# Shaping a minibinder against a Xanthomonadaceae nucleotidyltransferase domain protein

Our target was a nucleotidyltransferase domain-containing protein from Xanthomonadaceae: MNALNVLALPQVLMRLEQVRVSLEGARTYLFGSITTGRRPAGDLDVLVVCADDVDSDRARKIMSSVCADYPVHLMIMTFAEEAELEFIAGVNAIEVDGRNA

We started from this 93-residue minibinder: MRRISRSQRELLRFLVKRLGAVAEKNPALRGLSVMLSERKGVIENTTDAELIRRFRQDFARRFAEFSEDELRGDGRLIEIILSFFDDLAEELE

Here is the predicted structure of the unmutated complex.
């Protein structure tokens, strides 16, 4: 499991990009050990931020297949919830989208 | 039998810090902040979903005692924390 998970990062990132089309308006981030330095990752911490609860429910269904195939620990919230938590800033999350400026 | 995941432990640590910071600005929430921080270690290490559900229930009861005026909009953070406990209990089942 662990060695496979480390080698699966490019595959997980490709899979996340594929599902982004289905996640209209959502933004996807990585956090945890991958954002704090170089280390082998056994699991990948993923945050999906959606516009509202309807989009969150849809994102959970879409992401369930990713979580079934890869060791992804998923957190989903709305933009309003993220603003309340300030989670992205608090954990130095990195957006997966290749268009982060 | 296993404990909650690493990602769940990281999120728990973040929520303890976040509620603590909010409670510094909204003293009505100080009791909930202390309650969460005192149970952090037990939550991180338990393999017992029922223990998580009991803590969630106690936390929710304390939350229900607040009026909207006392919460000053911070109730959403508490609801996020309660939902997180539901996820933890499901993980341990």
């Amino acid at each position: 499991m662990n060695a496979l998970n480390v080698l699966a990062l490019p595959q997980v990132l490709m899979r996340l990009e594929q599902v982004r089309v289905s996640l209209e308006g959502a933004r996807t981030y990585l956090f945890g050990s991958i954002t704090t330095g170089r280390r082998p990752a056994g699991d990948l911490d993923v945050l999906v931020v959606c516009a509202d609860d309807v989009d969150s429910d849809r994102a959970r269904k879409i992401m369930s297949s990713v979580c079934a195939d890869y060791p992804v620990h998923l957190m989903i919230m709305t933009f309003a919830e993220e603003a309340e938590l300030e989670f992205i800033a608090g954990v130095n999350a990195i957006e997966v989208d290749g268009r982060n400026a | 039998m296993r404990r909650i995941s690493r990602s769940q432990r990281e999120l728990l640590r973040f929520l303890v810090k976040r509620l603590g910071a909010v409670a510094e600005k909204n003293p009505a929430l100080r009791g909930l902040s202390v309650m969460l921080s005192e149970r952090k270690g037990v939550i991180e290490n338990t393999t017992d979903a029922e223990l998580i559900r009991r803590f969630r229930q106690d936390f929710a009861r304390r939350f229900a005692e607040f009026s909207e005026d006392e919460l000053r909009g911070d109730g959403r953070l508490i609801e996020i924390i309660l939902s997180f406990f539901d996820d933890l209990a499901e993980e341990l089942e």

Let's look at the site. The target's strands contributed Asp45, His73, Met75 and Met77, its loops Phe31, Asp43 and Glu86, and its helices Arg60, Glu81, Glu84, Leu85, Phe87, Gly90 and Val91. Every structure and binding outcome here was computed, and none was measured. At the outset, the binder had no reliable predicted pose.

## 1. Positions 10, 76 and 80

The first round put aspartate in place of the binder's Glu10, proline in place of Arg76 and valine in place of Ile80. In simulations, this variant was predicted to bind less favorably than the start. Neither docked convincingly, so contacts could not explain the difference, although proline often disrupts helices. We kept the starting design.

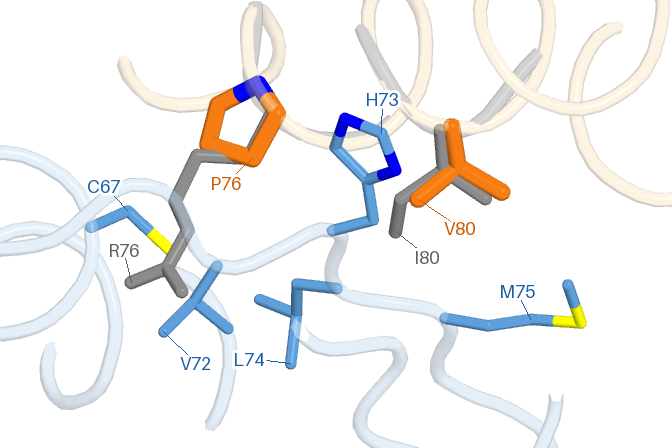
Valine 80 and proline 76 near the target's Val72, His73 and Met75, with the old binder laid onto the new pose, old side chains gray, new ones orange and target residues blue. The close-ups each come from a single predicted structure, whose polar contacts are dashed; the text counts only contacts that most of the models share.

## 2. Position 7

Next came alanine in place of Ser7, in the binder's first helix. Against the target, it was predicted to perform better than the start. A credible pose appeared, with the alanine grazing the target's Phe31, Asp45, His73 and Met75. A methyl group probably suited this partly nonpolar spot better than a hydroxyl, and we carried it forward.

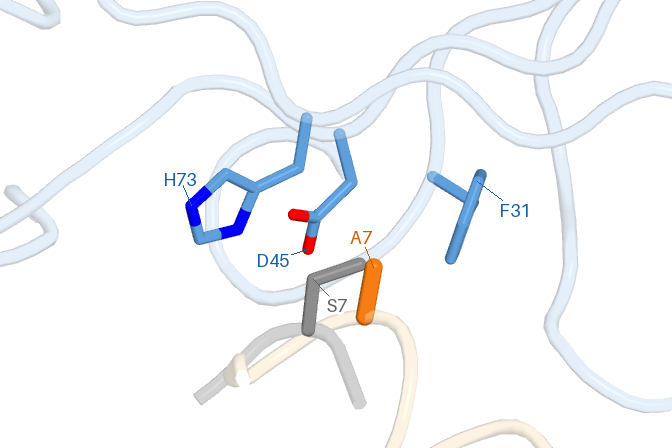
Alanine in place of Ser7, beside the target's Phe31, Asp45 and His73.

## 3. Positions 7, 15 and 84

With serine in place of Ala7, proline in place of Leu15 and arginine in place of Phe84, predicted affinity fell sharply, and the pose became uncertain. The binder's Leu15 had brushed the target's Leu85, while its Phe84 had rested against Met77, Glu81 and Leu85. Restoring the hydroxyl, kinking a helix or charging a greasy contact could each have hurt. We dropped all three.

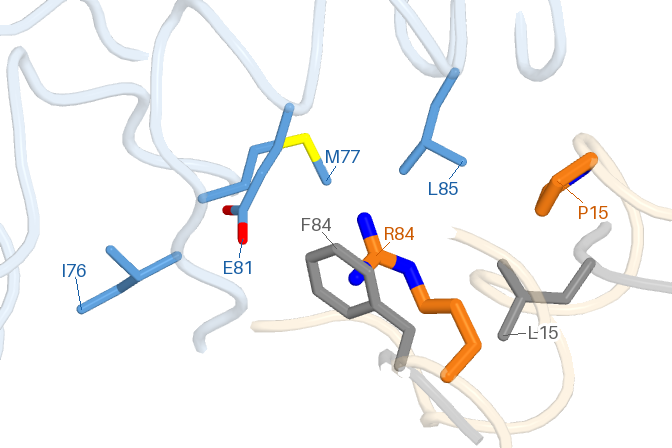
Arginine 84 and proline 15 overlaid on the earlier pose, near the target's Met77, Glu81 and Leu85.

## 4. Position 5

We then had leucine in place of Ser5, in the loop leading into the binder's first helix. The simulated complex was far less favorable than with the best design so far. Serine had lain against the target's His73, whereas leucine left no dependable pose. Small polar residues often cap the start of a helix, a job leucine may have been unable to do. Serine stayed.

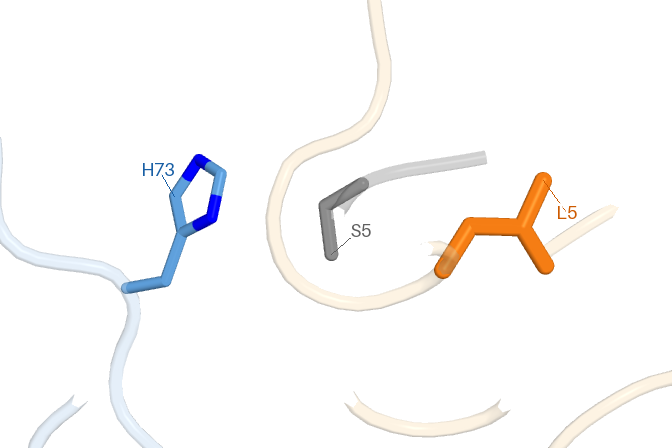
Leucine in place of Ser5, overlaid on the earlier pose beside the target's His73.

## 5. Positions 5 and 10

This round paired alanine in place of Ser5 with aspartate in place of Glu10. The variant was predicted to perform far worse, and it no longer docked reliably. Ser5 had met the target's His73, and Glu10 had skimmed Phe31 and Gly32. Losing the polar group at position 5 may have mattered, but we could not separate the replacements, and kept neither.

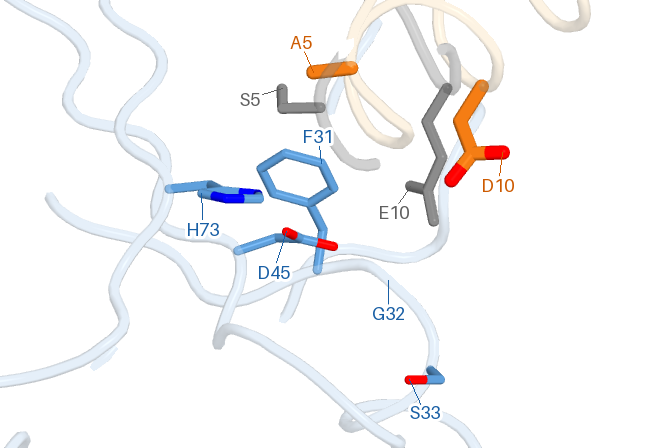
Alanine 5 and aspartate 10 overlaid on the earlier pose, near the target's Phe31, Gly32 and His73.

## 6. Position 84

Under leucine in place of Phe84, in the binder's fourth helix, computed affinity dropped steeply. The ring had packed against the target's Met77, Glu81 and Leu85, and without it the pose was in doubt. Since leucine is hydrophobic too, the ring's size or flat shape apparently counted. We retained phenylalanine.

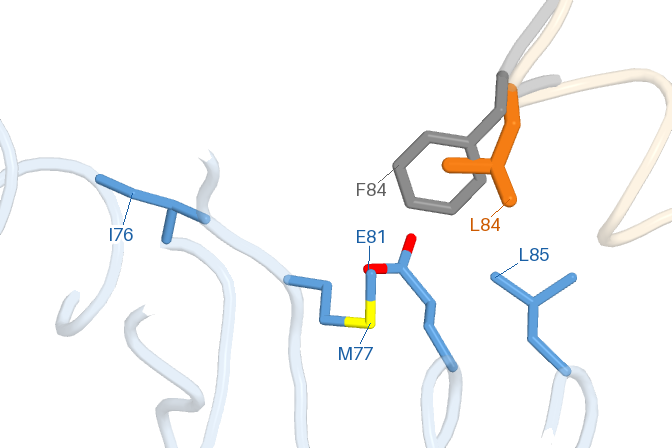
Leucine in place of Phe84, overlaid on the earlier pose near the target's Met77, Glu81 and Leu85.

## 7. Positions 10 and 11

Now consider threonine in place of Glu10, with tyrosine in place of Leu11. In simulations, this variant was predicted to bind far more favorably than the best design so far, and both replacements went forward.

Where glutamate had only skimmed the target's Phe31, threonine packed against it. Tyrosine kept leucine's contacts with the target's Met75 and Phe87 and also reached Met77 and Leu85. Fuller coverage of this hydrophobic surface probably helped, though neither replacement could be credited alone.

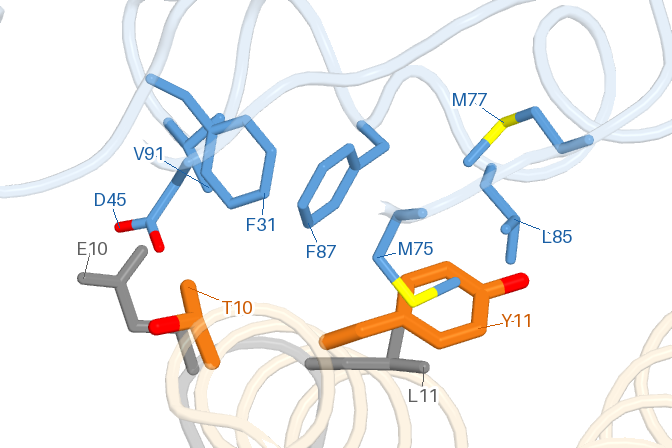
Tyrosine 11 and threonine 10 with the target's Phe31, Met75, Met77, Leu85 and Phe87.

## 8. Position 7

We returned to serine in place of Ala7, this time by itself. It was predicted to perform far worse. Serine made a hydrogen bond to the target's Asp45 but gave up alanine's packing on Phe31 and His73. Notice that a new hydrogen bond need not be a net gain: it presumably failed to repay the lost packing and the cost of shedding water. Alanine remained.

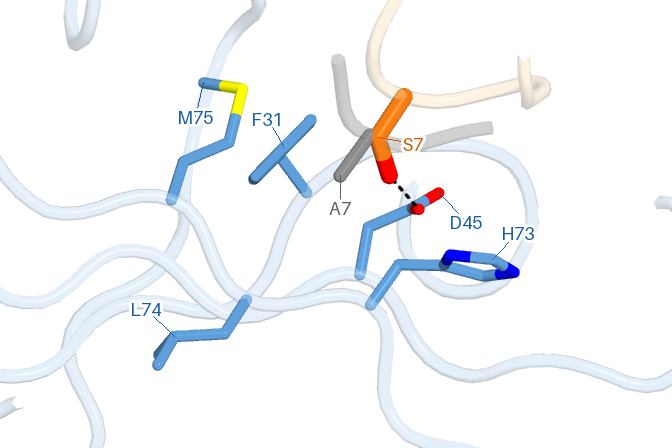
Serine in place of Ala7, among the target's Phe31, Asp45 and His73.

## 9. Position 77

With histidine in place of the binder's Leu77, predicted affinity hardly moved. Leucine had lightly touched the target's Glu84 and Leu85. Histidine packed against Glu84 and hydrogen-bonded to it, while the binder's Arg18 gained a bond to the target's Leu85 backbone. Perhaps these bonds were worth little more than those to water. We did not adopt the histidine.

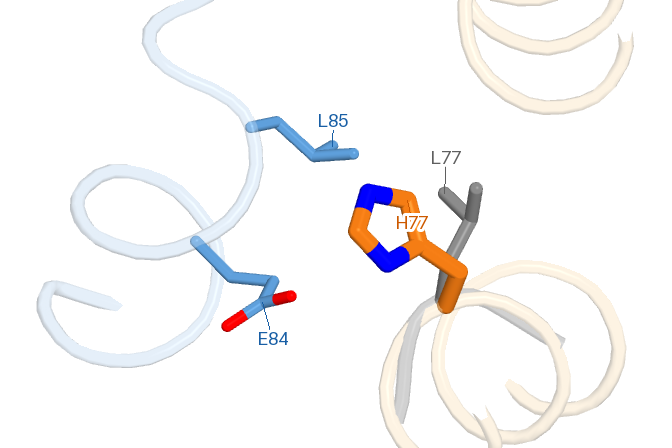
Histidine in place of Leu77, beside the target's Glu84 and Leu85.

## 10. Positions 11, 14 and 18

This round put phenylalanine in place of Tyr11, tyrosine in place of Phe14 and lysine in place of Arg18. The modelled binding was more favorable, and this became the best design so far.

Phe11 kept the same neighbors, suggesting that those contacts needed only the ring. Tyr14 still packed on the target's Leu85 and Phe87, added Gly90, and hydrogen-bonded to the backbone of Leu85 and Glu86. Lys18 traded arginine's bond to the target's Glu84 backbone for packing on Leu85. The new hydroxyl was a plausible contributor, but it was never tested alone.

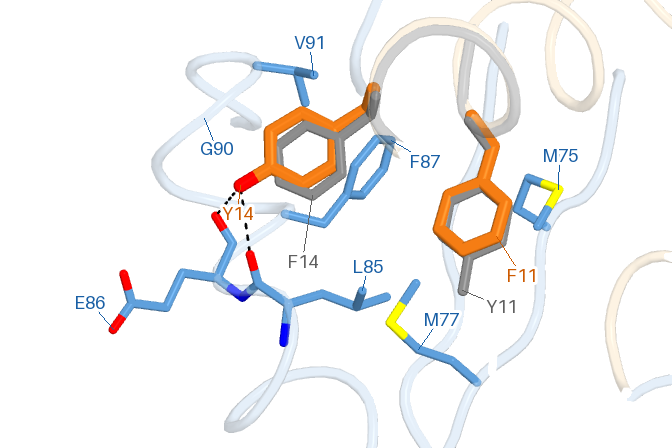
Phenylalanine 11 and tyrosine 14 with the target's Met75, Met77, Leu85, Glu86, Phe87 and Gly90.

## 11. Position 7

Then came tyrosine in place of Ala7. Against the target, the variant was predicted to fare far worse. Alanine had nestled against the target's Phe31, Asp45 and His73, while tyrosine yielded no trustworthy pose. The space was probably too tight for a ring, so we kept alanine.

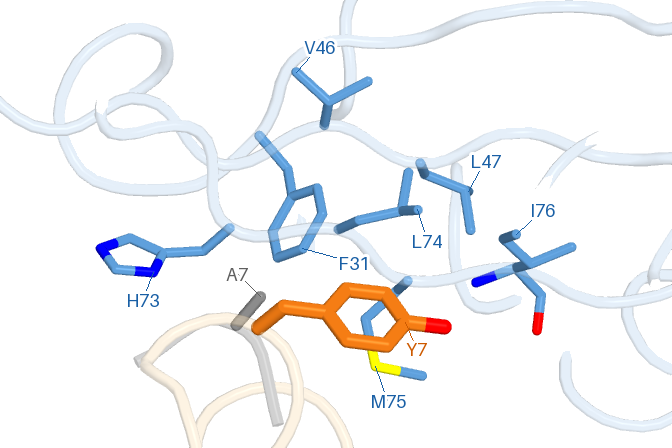
Tyrosine in place of Ala7, overlaid on the earlier pose near the target's Phe31, His73 and Met75.

## 12. Position 8

Under tryptophan in place of Gln8, computed affinity stayed about level. Both side chains packed on the target's Met75. Elsewhere, the binder's Tyr14 gained packing on the target's Glu86, Lys18 formed a salt bridge with that glutamate, and Phe84 touched Met77. The contacts did not explain why these additions brought no benefit. Glutamine stayed.

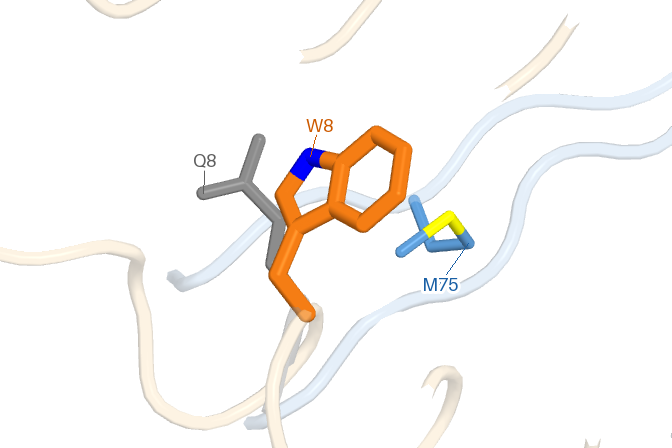
Tryptophan in place of Gln8, beside the target's Met75.

## 13. Position 6

Next was serine in place of Arg6. This variant was predicted to bind more favorably than the best design so far, and we kept it.

Arginine had formed a salt bridge with the target's Asp45, bonded to the Asp43 backbone and packed on Asp43 and His73. Serine simply hydrogen-bonded to Asp45 and His73, and the binder's Gln8 lost its contact with Met75. Why might less contact have helped? One possibility is that a short side chain met these polar groups without the cost of immobilizing a long, flexible one.

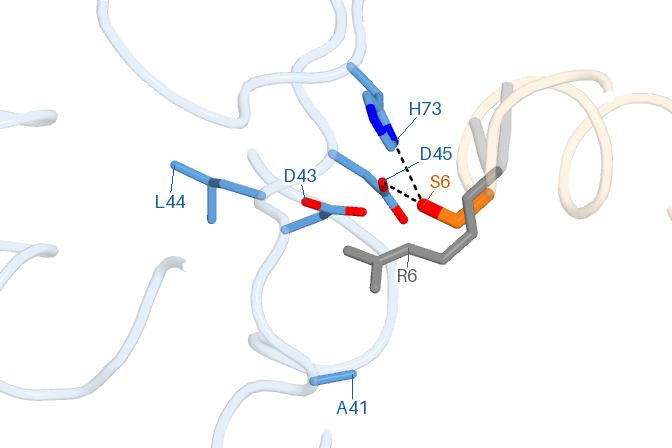
Serine in place of Arg6, near the target's Asp43, Asp45 and His73.

## 14. Positions 7 and 80

Here we had tyrosine in place of Ala7, with valine in place of Ile80. Predicted performance was far worse, and no pose could be trusted. Alanine had fitted against the target's Phe31, Asp45 and His73, and isoleucine against Glu81, Glu84 and Leu85. Tyrosine had already been damaging alone, so we learned little about valine. Both were discarded.

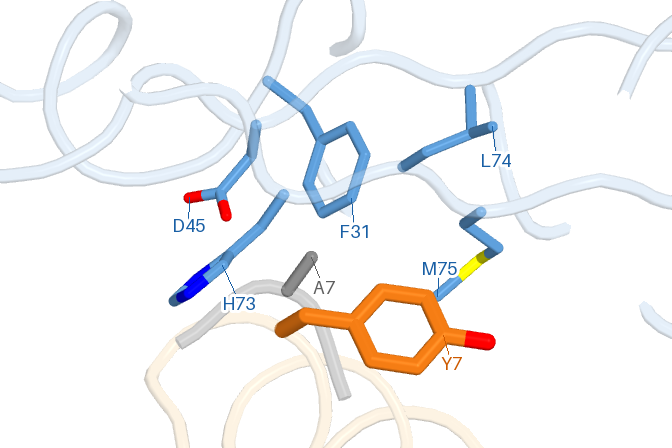
Tyrosine in place of Ala7, with the target's Phe31, Asp45, His73 and Met75.

## 15. Position 80

With phenylalanine in place of Ile80, predicted affinity fell a long way. The ring still touched the target's Glu81 and Leu85 but lost Glu84, and the binder's Arg76 stopped packing on that glutamate too. The bulkier side chain may have shifted how the fourth helix sat. We held on to isoleucine.

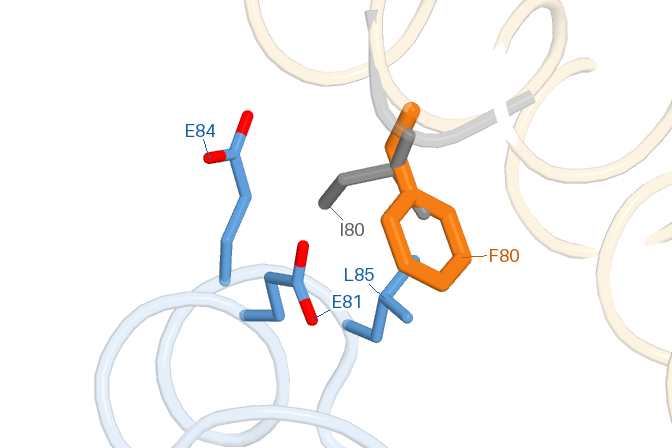
Phenylalanine in place of Ile80, near the target's Glu81, Glu84 and Leu85.

## 16. Position 5

This round put asparagine in place of Ser5. The variant was predicted to bind about as favorably as the best design so far, and the new side chain packed on the target's His73 as serine had. Asparagine is also small, polar and able to cap a helix, which could explain why it was tolerated where leucine had not been. We left serine in place.

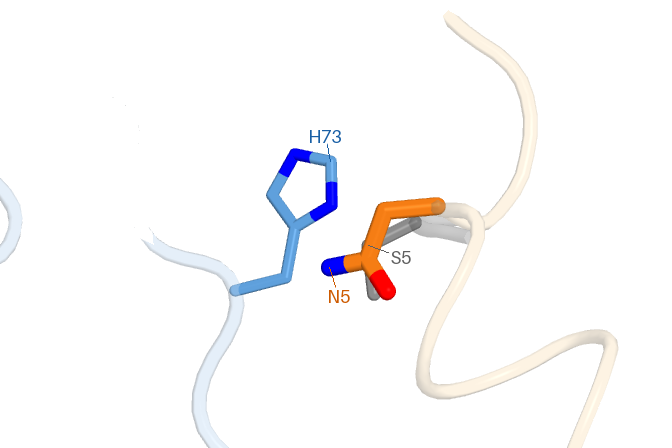
Asparagine in place of Ser5, beside the target's His73.

## What this target wants from a binder

The best design overall came from round 13: MRRISSAQRTFLRYLVKKLGAVAEKNPALRGLSVMLSERKGVIENTTDAELIRRFRQDFARRFAEFSEDELRGDGRLIEIILSFFDDLAEELE

It differed from the start at Ser6, Ala7, Thr10, Phe11, Tyr14 and Lys18, all in the first helix. It was predicted to bind far better, with a well-defined interface.

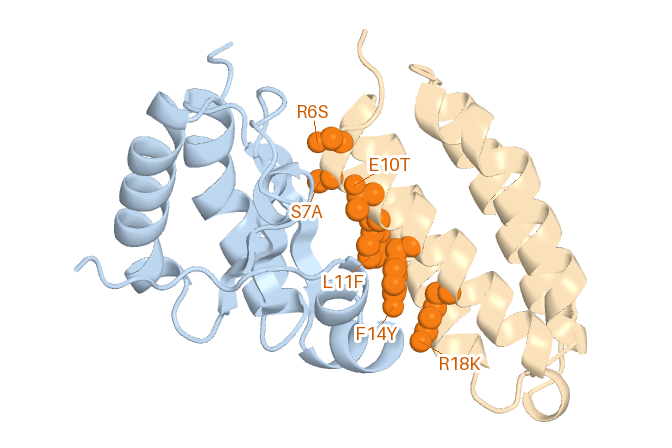
The whole final complex, with the target pale blue, the binder pale orange and the side chains that differ from the start as orange spheres.

So what did the predictions favor? Near the target's Asp45 and His73, they favored small residues: serine or asparagine at binder position 5, serine at 6, and alanine at 7, which also met Phe31. Further along, they favored a combination of threonine at 10 against Phe31, an aromatic ring at 11 over Met75, Met77, Leu85 and Phe87, tyrosine at 14 bonding to the backbone of Leu85 and Glu86, and lysine at 18 against Leu85.

On the binder's fourth helix, they favored keeping isoleucine at 80 against the target's Leu85 and nearby glutamates, and phenylalanine at 84, which ended up against Met75. Arg76 added a salt bridge to the target's Glu84, though its value was never isolated.

The predictions argued against leucine at binder position 5, serine or tyrosine at 7, phenylalanine at 80 and leucine at 84. Extra contacts from replacements at 8 and 77 earned nothing clear. Above all, the predictions favored side chains sized to their spot, with aromatic rings over the target's hydrophobic patch and small residues beside His73.